Researcher: The target is a bacterial AAA family ATPase: MSYANKIQSIIQELNKGLLERDEVIKLVLLAFFSGKSIFLYGPPGTAKSMIARRSALAFGEDNHFFTYLMNRFSTPEEVFGPIDIKALKENKLKRVTKGYLPCANFAFLDEIWKSSPAILNTLLTIINEKIYKDGEDNIEVPLYGLICASNEFPAANQGLEALYDRMLIRYEVLPLEQRESFENLVQNDEEIHICIKDHFNINDLEKIFKESLKIRLAKKL

The starting minibinder is: MRRRRRFEFNPSAFDPDDLEDFFYLLYFFSELIINSDGSSDFSRSLLEFFAEAYRKFKELLRR

Modeller: All structures and outcomes here are a structural model's predictions, plausible but unverified by measurement.

Researcher: What does p.Leu25Glu do in the binder's first helix?

Modeller: The starting binder has no reliable placement, so Leu25 has no known partners. The edit is predicted to be harmless. Glu25 rests against target Phe209, but that brings no advantage, and the start remains the incumbent.

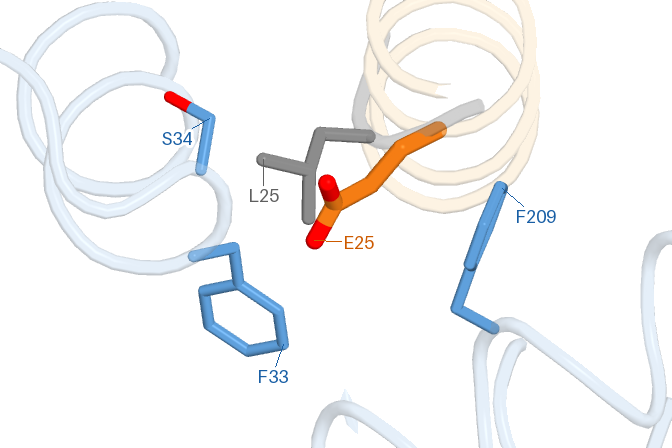
Binder p.Leu25Glu near target Phe33, Ser34 and Phe209, with the old binder overlaid on the new pose, the old side chain gray, the new orange and target residues blue. Here and below, any dashes link polar atoms that lie close in one sampled model; the discussion ignores those that don't recur across predictions.

Researcher: What about p.Asn10Lys in a loop, with helical p.Tyr24His and p.Phe42Trp?

Modeller: The original residues' contacts are uncertain. This set is predicted to be harmless. Lys10 forms a salt bridge with target Asp165 but approaches the like-charged Arg170. His24 hydrogen-bonds to the target backbone at Ser212 and Ile215, and Trp42 to target Glu23. These contacts yield no overall gain, so the incumbent stays.

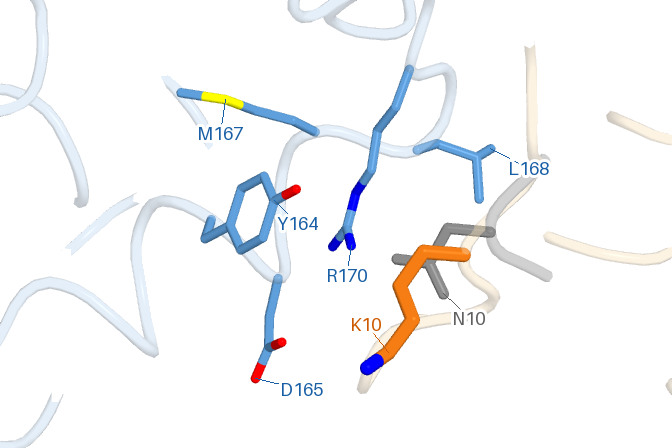
Binder p.Asn10Lys near target Asp165, Leu168 and Arg170.

Researcher: And p.Phe49Met, in the second helix?

Modeller: Phe49 has no assignable partner. Trading its ring for a flexible chain is predicted to be harmless, but the binder still fails to settle, and the edit is dropped.

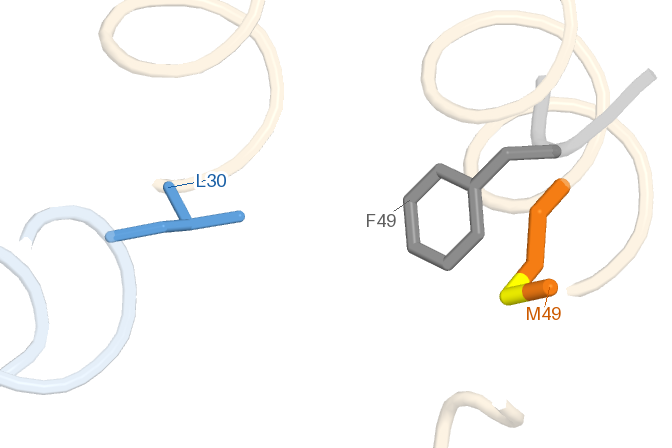
Binder p.Phe49Met near target Leu30.

Researcher: How do p.Glu8Pro and p.Phe9Tyr in the strand fare with helical p.Glu20Asp?

Modeller: From an equally uncertain placement, the combination is predicted to be harmful. No dependable contacts emerge. Proline lacks the backbone NH used in strand pairing, which may matter, though its effect isn't isolated.

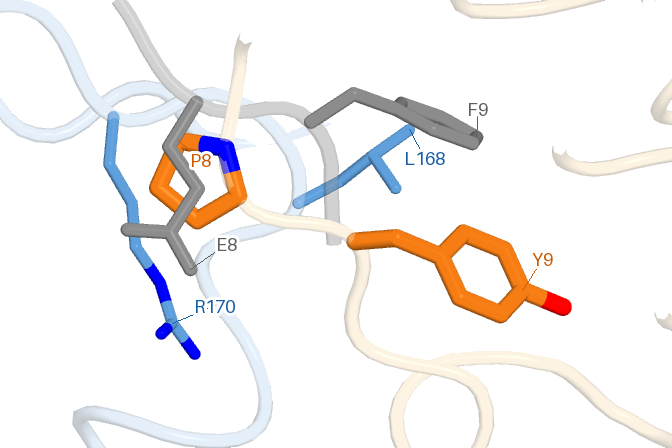
Binder p.Glu8Pro and p.Phe9Tyr near target Leu168 and Arg170.

Researcher: What does p.Tyr24Gln do alone?

Modeller: Tyr24's partners are unresolved. The smaller polar residue is predicted to be harmless, with docking still uncertain and the incumbent unchanged.

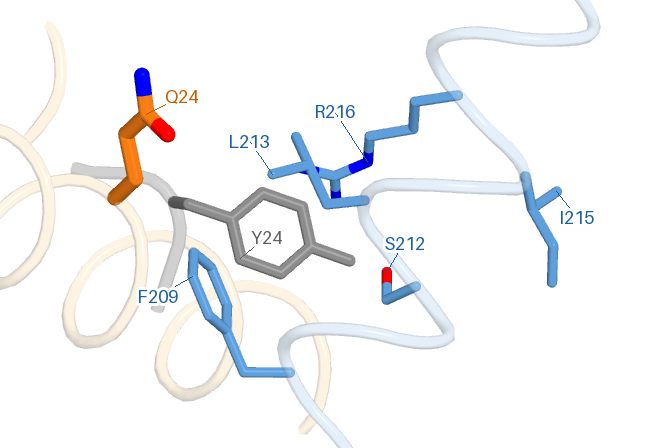
Binder p.Tyr24Gln near target Ser212, Leu213 and Arg216.

Researcher: Take p.Phe7Trp in the strand, with p.Glu20Arg and p.Phe28Tyr in the first helix.

Modeller: None of the old residues can be placed against the target. Enlarging the aromatics while reversing a charge is predicted to be harmless. The pose stays unresolved, so this says little about tolerance in a docked binder. Nothing carries forward.

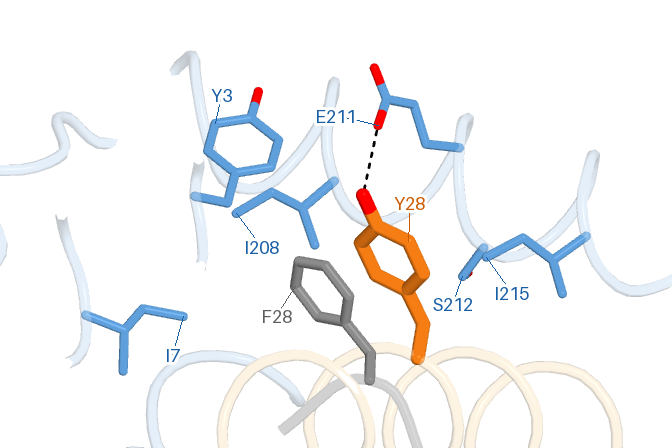
Binder p.Phe28Tyr near target Ile208, Glu211 and Ile215.

Researcher: And p.Asp21Asn, in that same helix?

Modeller: Asp21 has no established contacts. Removing its charge is predicted to be harmless, but produces no credible placement and isn't kept.

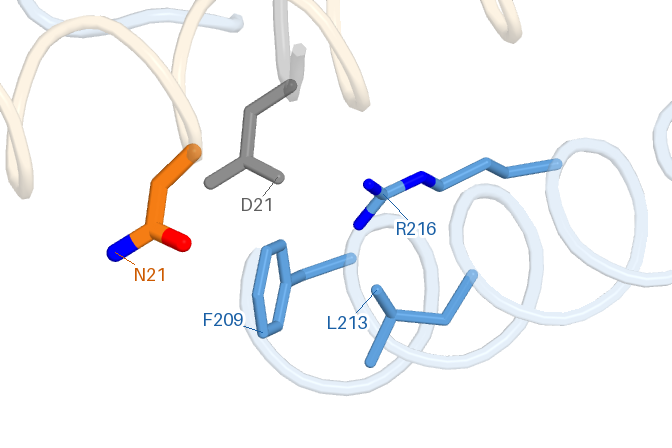
Binder p.Asp21Asn near target Phe209, Leu213 and Arg216.

Researcher: How about p.Glu20Leu, p.Leu26Ile and p.Phe28Arg?

Modeller: What these helix residues originally touch is unknown. This candidate is predicted to be harmful. It also lacks a trustworthy pose, so contacts cannot explain the decline.

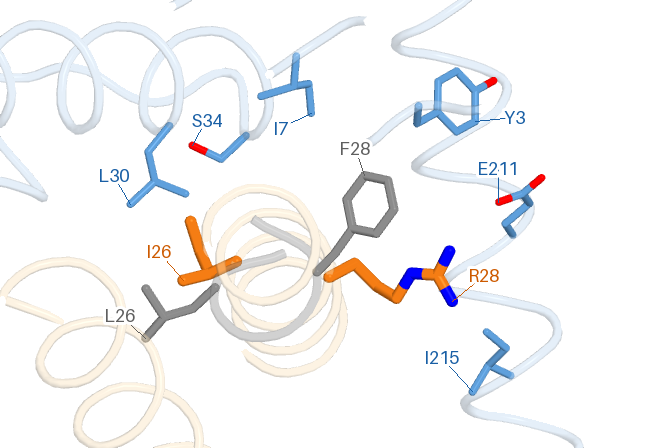
Binder p.Phe28Arg and p.Leu26Ile near target Leu30, Glu211 and Ile215.

Researcher: What follows from p.Phe9Lys, p.Asp21Ile and p.Tyr24Leu?

Modeller: Again the old partners are undefined. Together the edits are predicted to be harmful, with no clear docking to show why. The start is still the incumbent.

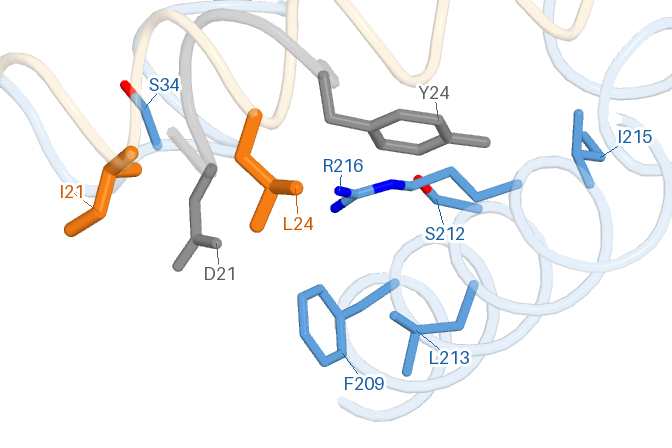
Binder p.Tyr24Leu and p.Asp21Ile near target Phe209, Ser212 and Arg216.

Researcher: What about p.Phe14Leu, in the loop after the strand?

Modeller: Phe14 has no reliable contacts. This edit is predicted to be helpful, and the candidate becomes the incumbent. The binder now has a defined placement, with Leu14 against target Leu168. A smaller aliphatic side chain probably fits there more easily than the ring.

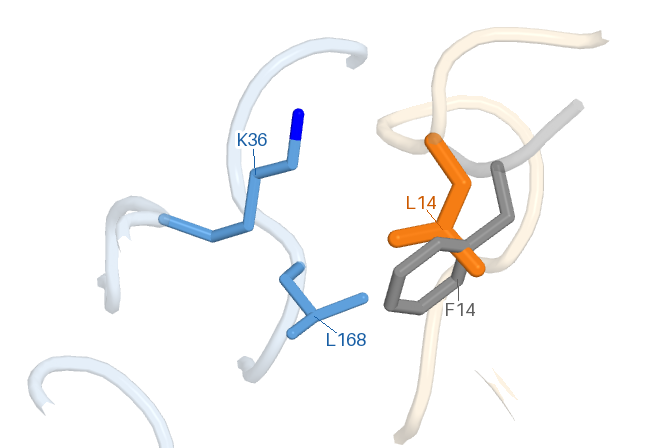
Binder p.Phe14Leu near target Lys36 and Leu168.

Researcher: On that incumbent, what do p.Arg3Ile, p.Ser30Ala and p.Ile33Leu do?

Modeller: Loop residue Arg3 has no persistent partner. In the first helix, Ser30 grazes target Leu30, and Ile33 meets target Ile11 and Lys26. The set is predicted to be harmless. Ile3 and Ala30 make no lasting contact, and Leu33 keeps only Lys26. Binder Phe29 gains hydrophobic packing while binder Leu26 and Ser36 lose contacts, perhaps an even trade. The incumbent stands.

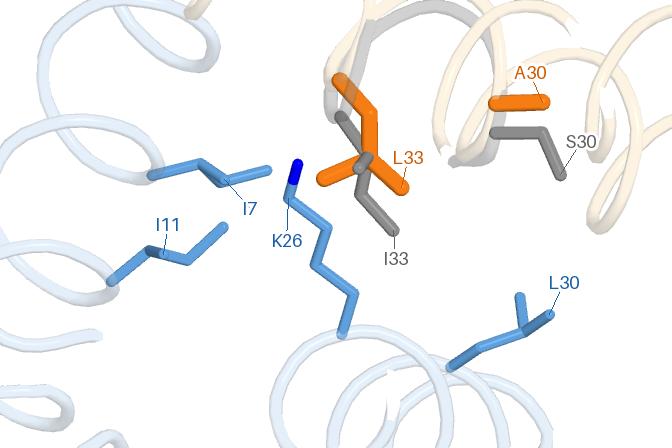
Binder p.Ile33Leu and p.Ser30Ala near target Ile11, Lys26 and Leu30.

Researcher: And p.Phe9Ile?

Modeller: Phe9 lies against target Ile169. Isoleucine is predicted to be harmless. It preserves that contact, suggesting the ring is dispensable in this incumbent, although binder Asn10 loses a hydrogen bond to the target's Met167 backbone. The edit isn't retained.

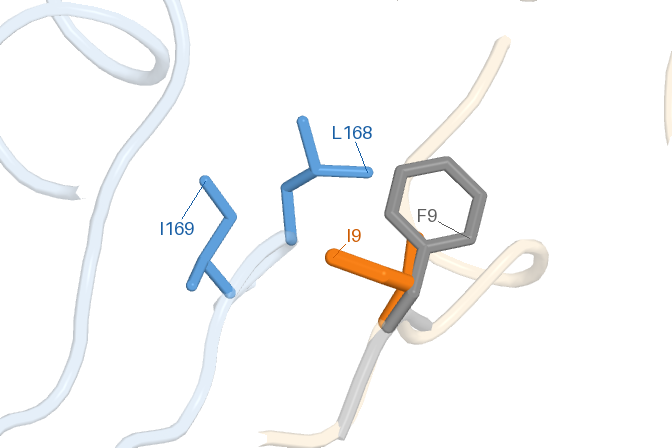
Binder p.Phe9Ile near target Leu168 and Ile169.

Researcher: What does p.Leu46Phe do in the second helix?

Modeller: Leu46 touches target Leu30. The change is predicted to be harmless. The ring also reaches target Leu27, but binder Leu26, Leu32 and Ser36 lose contacts, possibly cancelling the benefit. Leu46 stays.

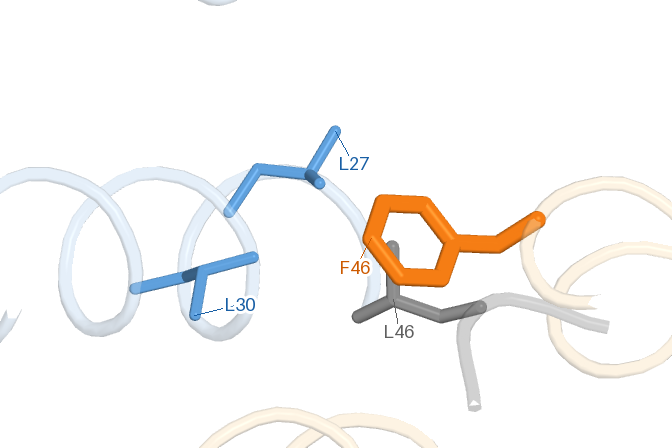
Binder p.Leu46Phe near target Leu27 and Leu30.

Researcher: How do p.Phe23Leu, p.Tyr24Ala and p.Leu25Met fare?

Modeller: Phe23 has no steady target partner. Tyr24 hydrogen-bonds to the target backbone at Ser212 and Arg216 and touches Leu213 and Leu221. Leu25 sits against target Ser34 and Phe209.

The combination is predicted to be very helpful and becomes the incumbent. Leu23 still makes no lasting contact, Ala24 rests on target Ser212, and Met25 reaches target Phe33, Ser34 and Ile208. Binder Glu20, Phe22 and Tyr27 gain packing on target Arg216, Leu30 and Ile215 respectively, while a few other contacts lapse. Small alanine and flexible methionine may let the helix seat better, but no edit can take sole credit.

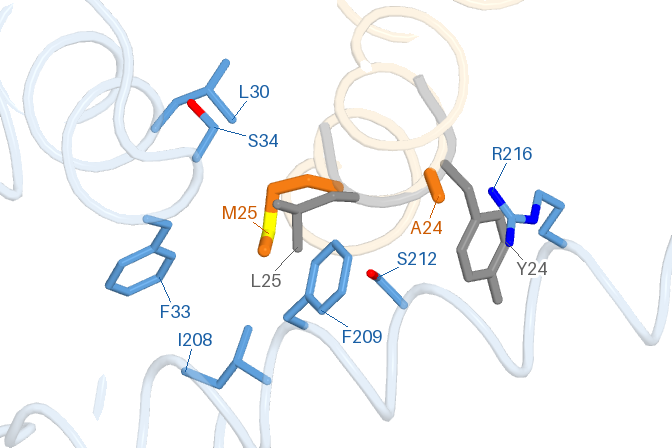
Binder p.Leu25Met and p.Tyr24Ala near target Phe33, Ile208 and Ser212.

Researcher: What about p.Phe9Leu, p.Phe28Leu and p.Ile33Met?

Modeller: Phe9 now touches target Leu30 and Ile169, Phe28 covers target Ile208, Glu211, Ser212 and Ile215, and Ile33 meets target Lys26. These edits are predicted to be harmful and are discarded. Leu9 keeps only Ile169, and Leu28 loses steady contact altogether. That lost aromatic packing probably outweighs Met33 reaching target Ile11 and a new salt bridge from binder Asp18 to target Lys36.

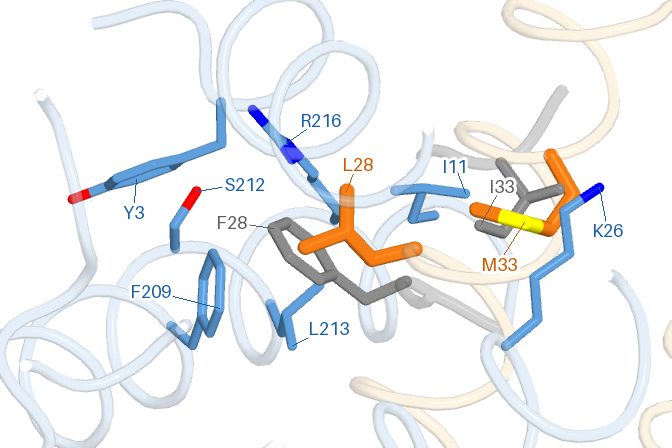
Binder p.Phe28Leu and p.Ile33Met near target Ile11, Lys26 and Ser212.

Researcher: And p.Phe7Trp, p.Ala13Ser and p.Met25Trp?

Modeller: Phe7 contacts target Leu27 and Tyr171, loop residue Ala13 touches target Arg166, and Met25 lies against target Phe33, Ser34 and Ile208. The candidate is predicted to be severely harmful, so the incumbent holds. Trp7 keeps the same partners, and Ser13 hydrogen-bonds to the target's Asp165 backbone. Trp25 adds target Leu205 and Phe209, yet binder Leu14, Ala24 and Phe28 lose contacts. Its bulk may wedge the helix away, though the other edits could contribute.

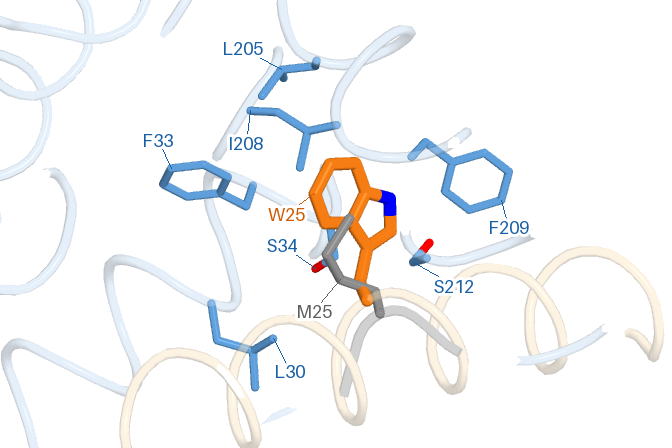
Binder p.Met25Trp near target Phe33, Leu205, Ile208 and Phe209.

Researcher: What do p.Glu8Arg, p.Glu20Met and p.Met25Leu do?

Modeller: Glu8 and Glu20 form salt bridges with target Arg170 and Arg216 respectively, and Met25 has the partners just described. This set is predicted to be strongly harmful and is rejected. Arg8 keeps only its backbone hydrogen bond to Arg170, Met20 loses steady contact, and Leu25 no longer reaches target Ile208. Packing shifts elsewhere too. Losing the charge pairs is a likely cause, though inseparable from the return to leucine.

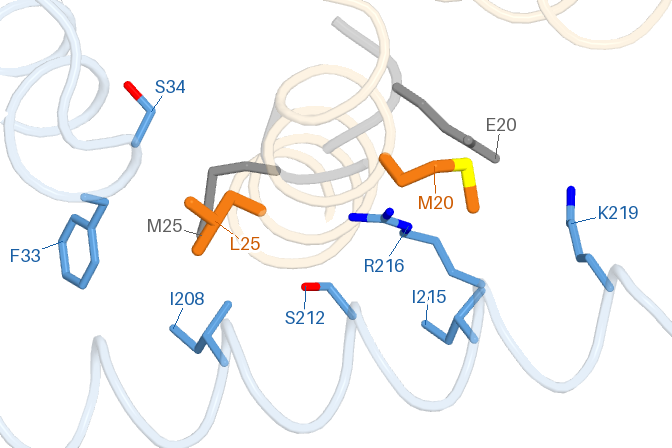
Binder p.Met25Leu and p.Glu20Met near target Phe33, Ile208 and Arg216.

Researcher: How about p.Ala24Trp, p.Phe28Tyr and p.Ile33Glu?

Modeller: Ala24 touches target Ser212, Phe28 spans the target helix from Ile208 to Ile215, and Ile33 meets target Lys26. Together these are predicted to be very harmful. Trp24 shifts to target Arg216 and Lys219, Tyr28 keeps the old partners, and Glu33 forms a salt bridge with Lys26. However, binder Phe29 loses Lys26, and binder Ser36 loses its hydrogen bond to target Gln8. The large ring at 24 may displace the helix, but that is not tested separately.

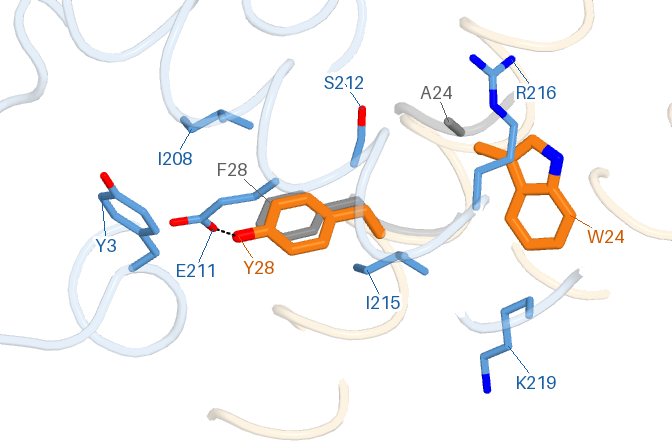
Binder p.Phe28Tyr and p.Ala24Trp near target Ile208, Ile215, Arg216 and Lys219.

Researcher: Which design comes out best?

Modeller: The incumbent carrying p.Phe14Leu, p.Phe23Leu, p.Tyr24Ala and p.Leu25Met is predicted to be far better than the start, with a confidently modelled interface: MRRRRRFEFNPSALDPDDLEDFLAMLYFFSELIINSDGSSDFSRSLLEFFAEAYRKFKELLRR

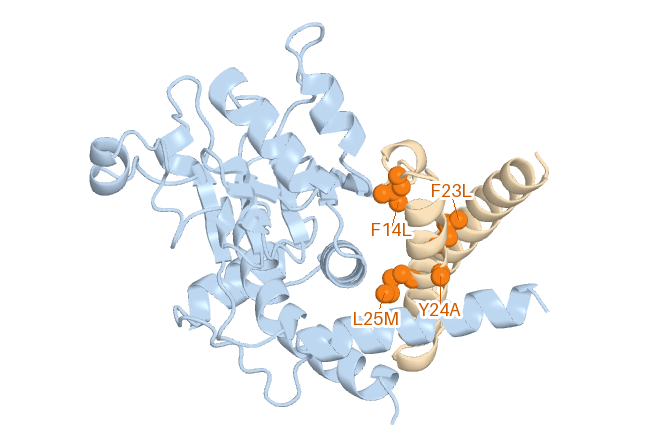
The final complex, with the target pale blue, the binder pale orange and side chains differing from the start as orange spheres.

Researcher: What does this target want from a binder?

Modeller: The predictions favor backbone pairing of binder Arg6, Glu8 and Asn10 with target Glu172, Arg170 and Leu168. Alongside, they favor hydrophobic Phe7 and Phe9 against target Leu27 and Ile169, and leucine at binder 14 against target Leu168.

On the binder's first helix, they favor a small residue at 24, flexible methionine at 25 against target Phe33 and Ile208, and an aromatic ring at 28 over target Ile208 and Ile215. Binder Phe22 and Phe29 cover the patch around target Leu30. Acidic binder residues complement the target's arginines: Glu8 for Arg170, and Glu20 and Asp21 for Arg216.

They disfavor tryptophan at binder 24 or 25, shrinking Phe28, and removing the acids at 8 and 20, though each warning rests on combined edits. Extra contacts at one position appear to offer little when the surrounding packing is lost.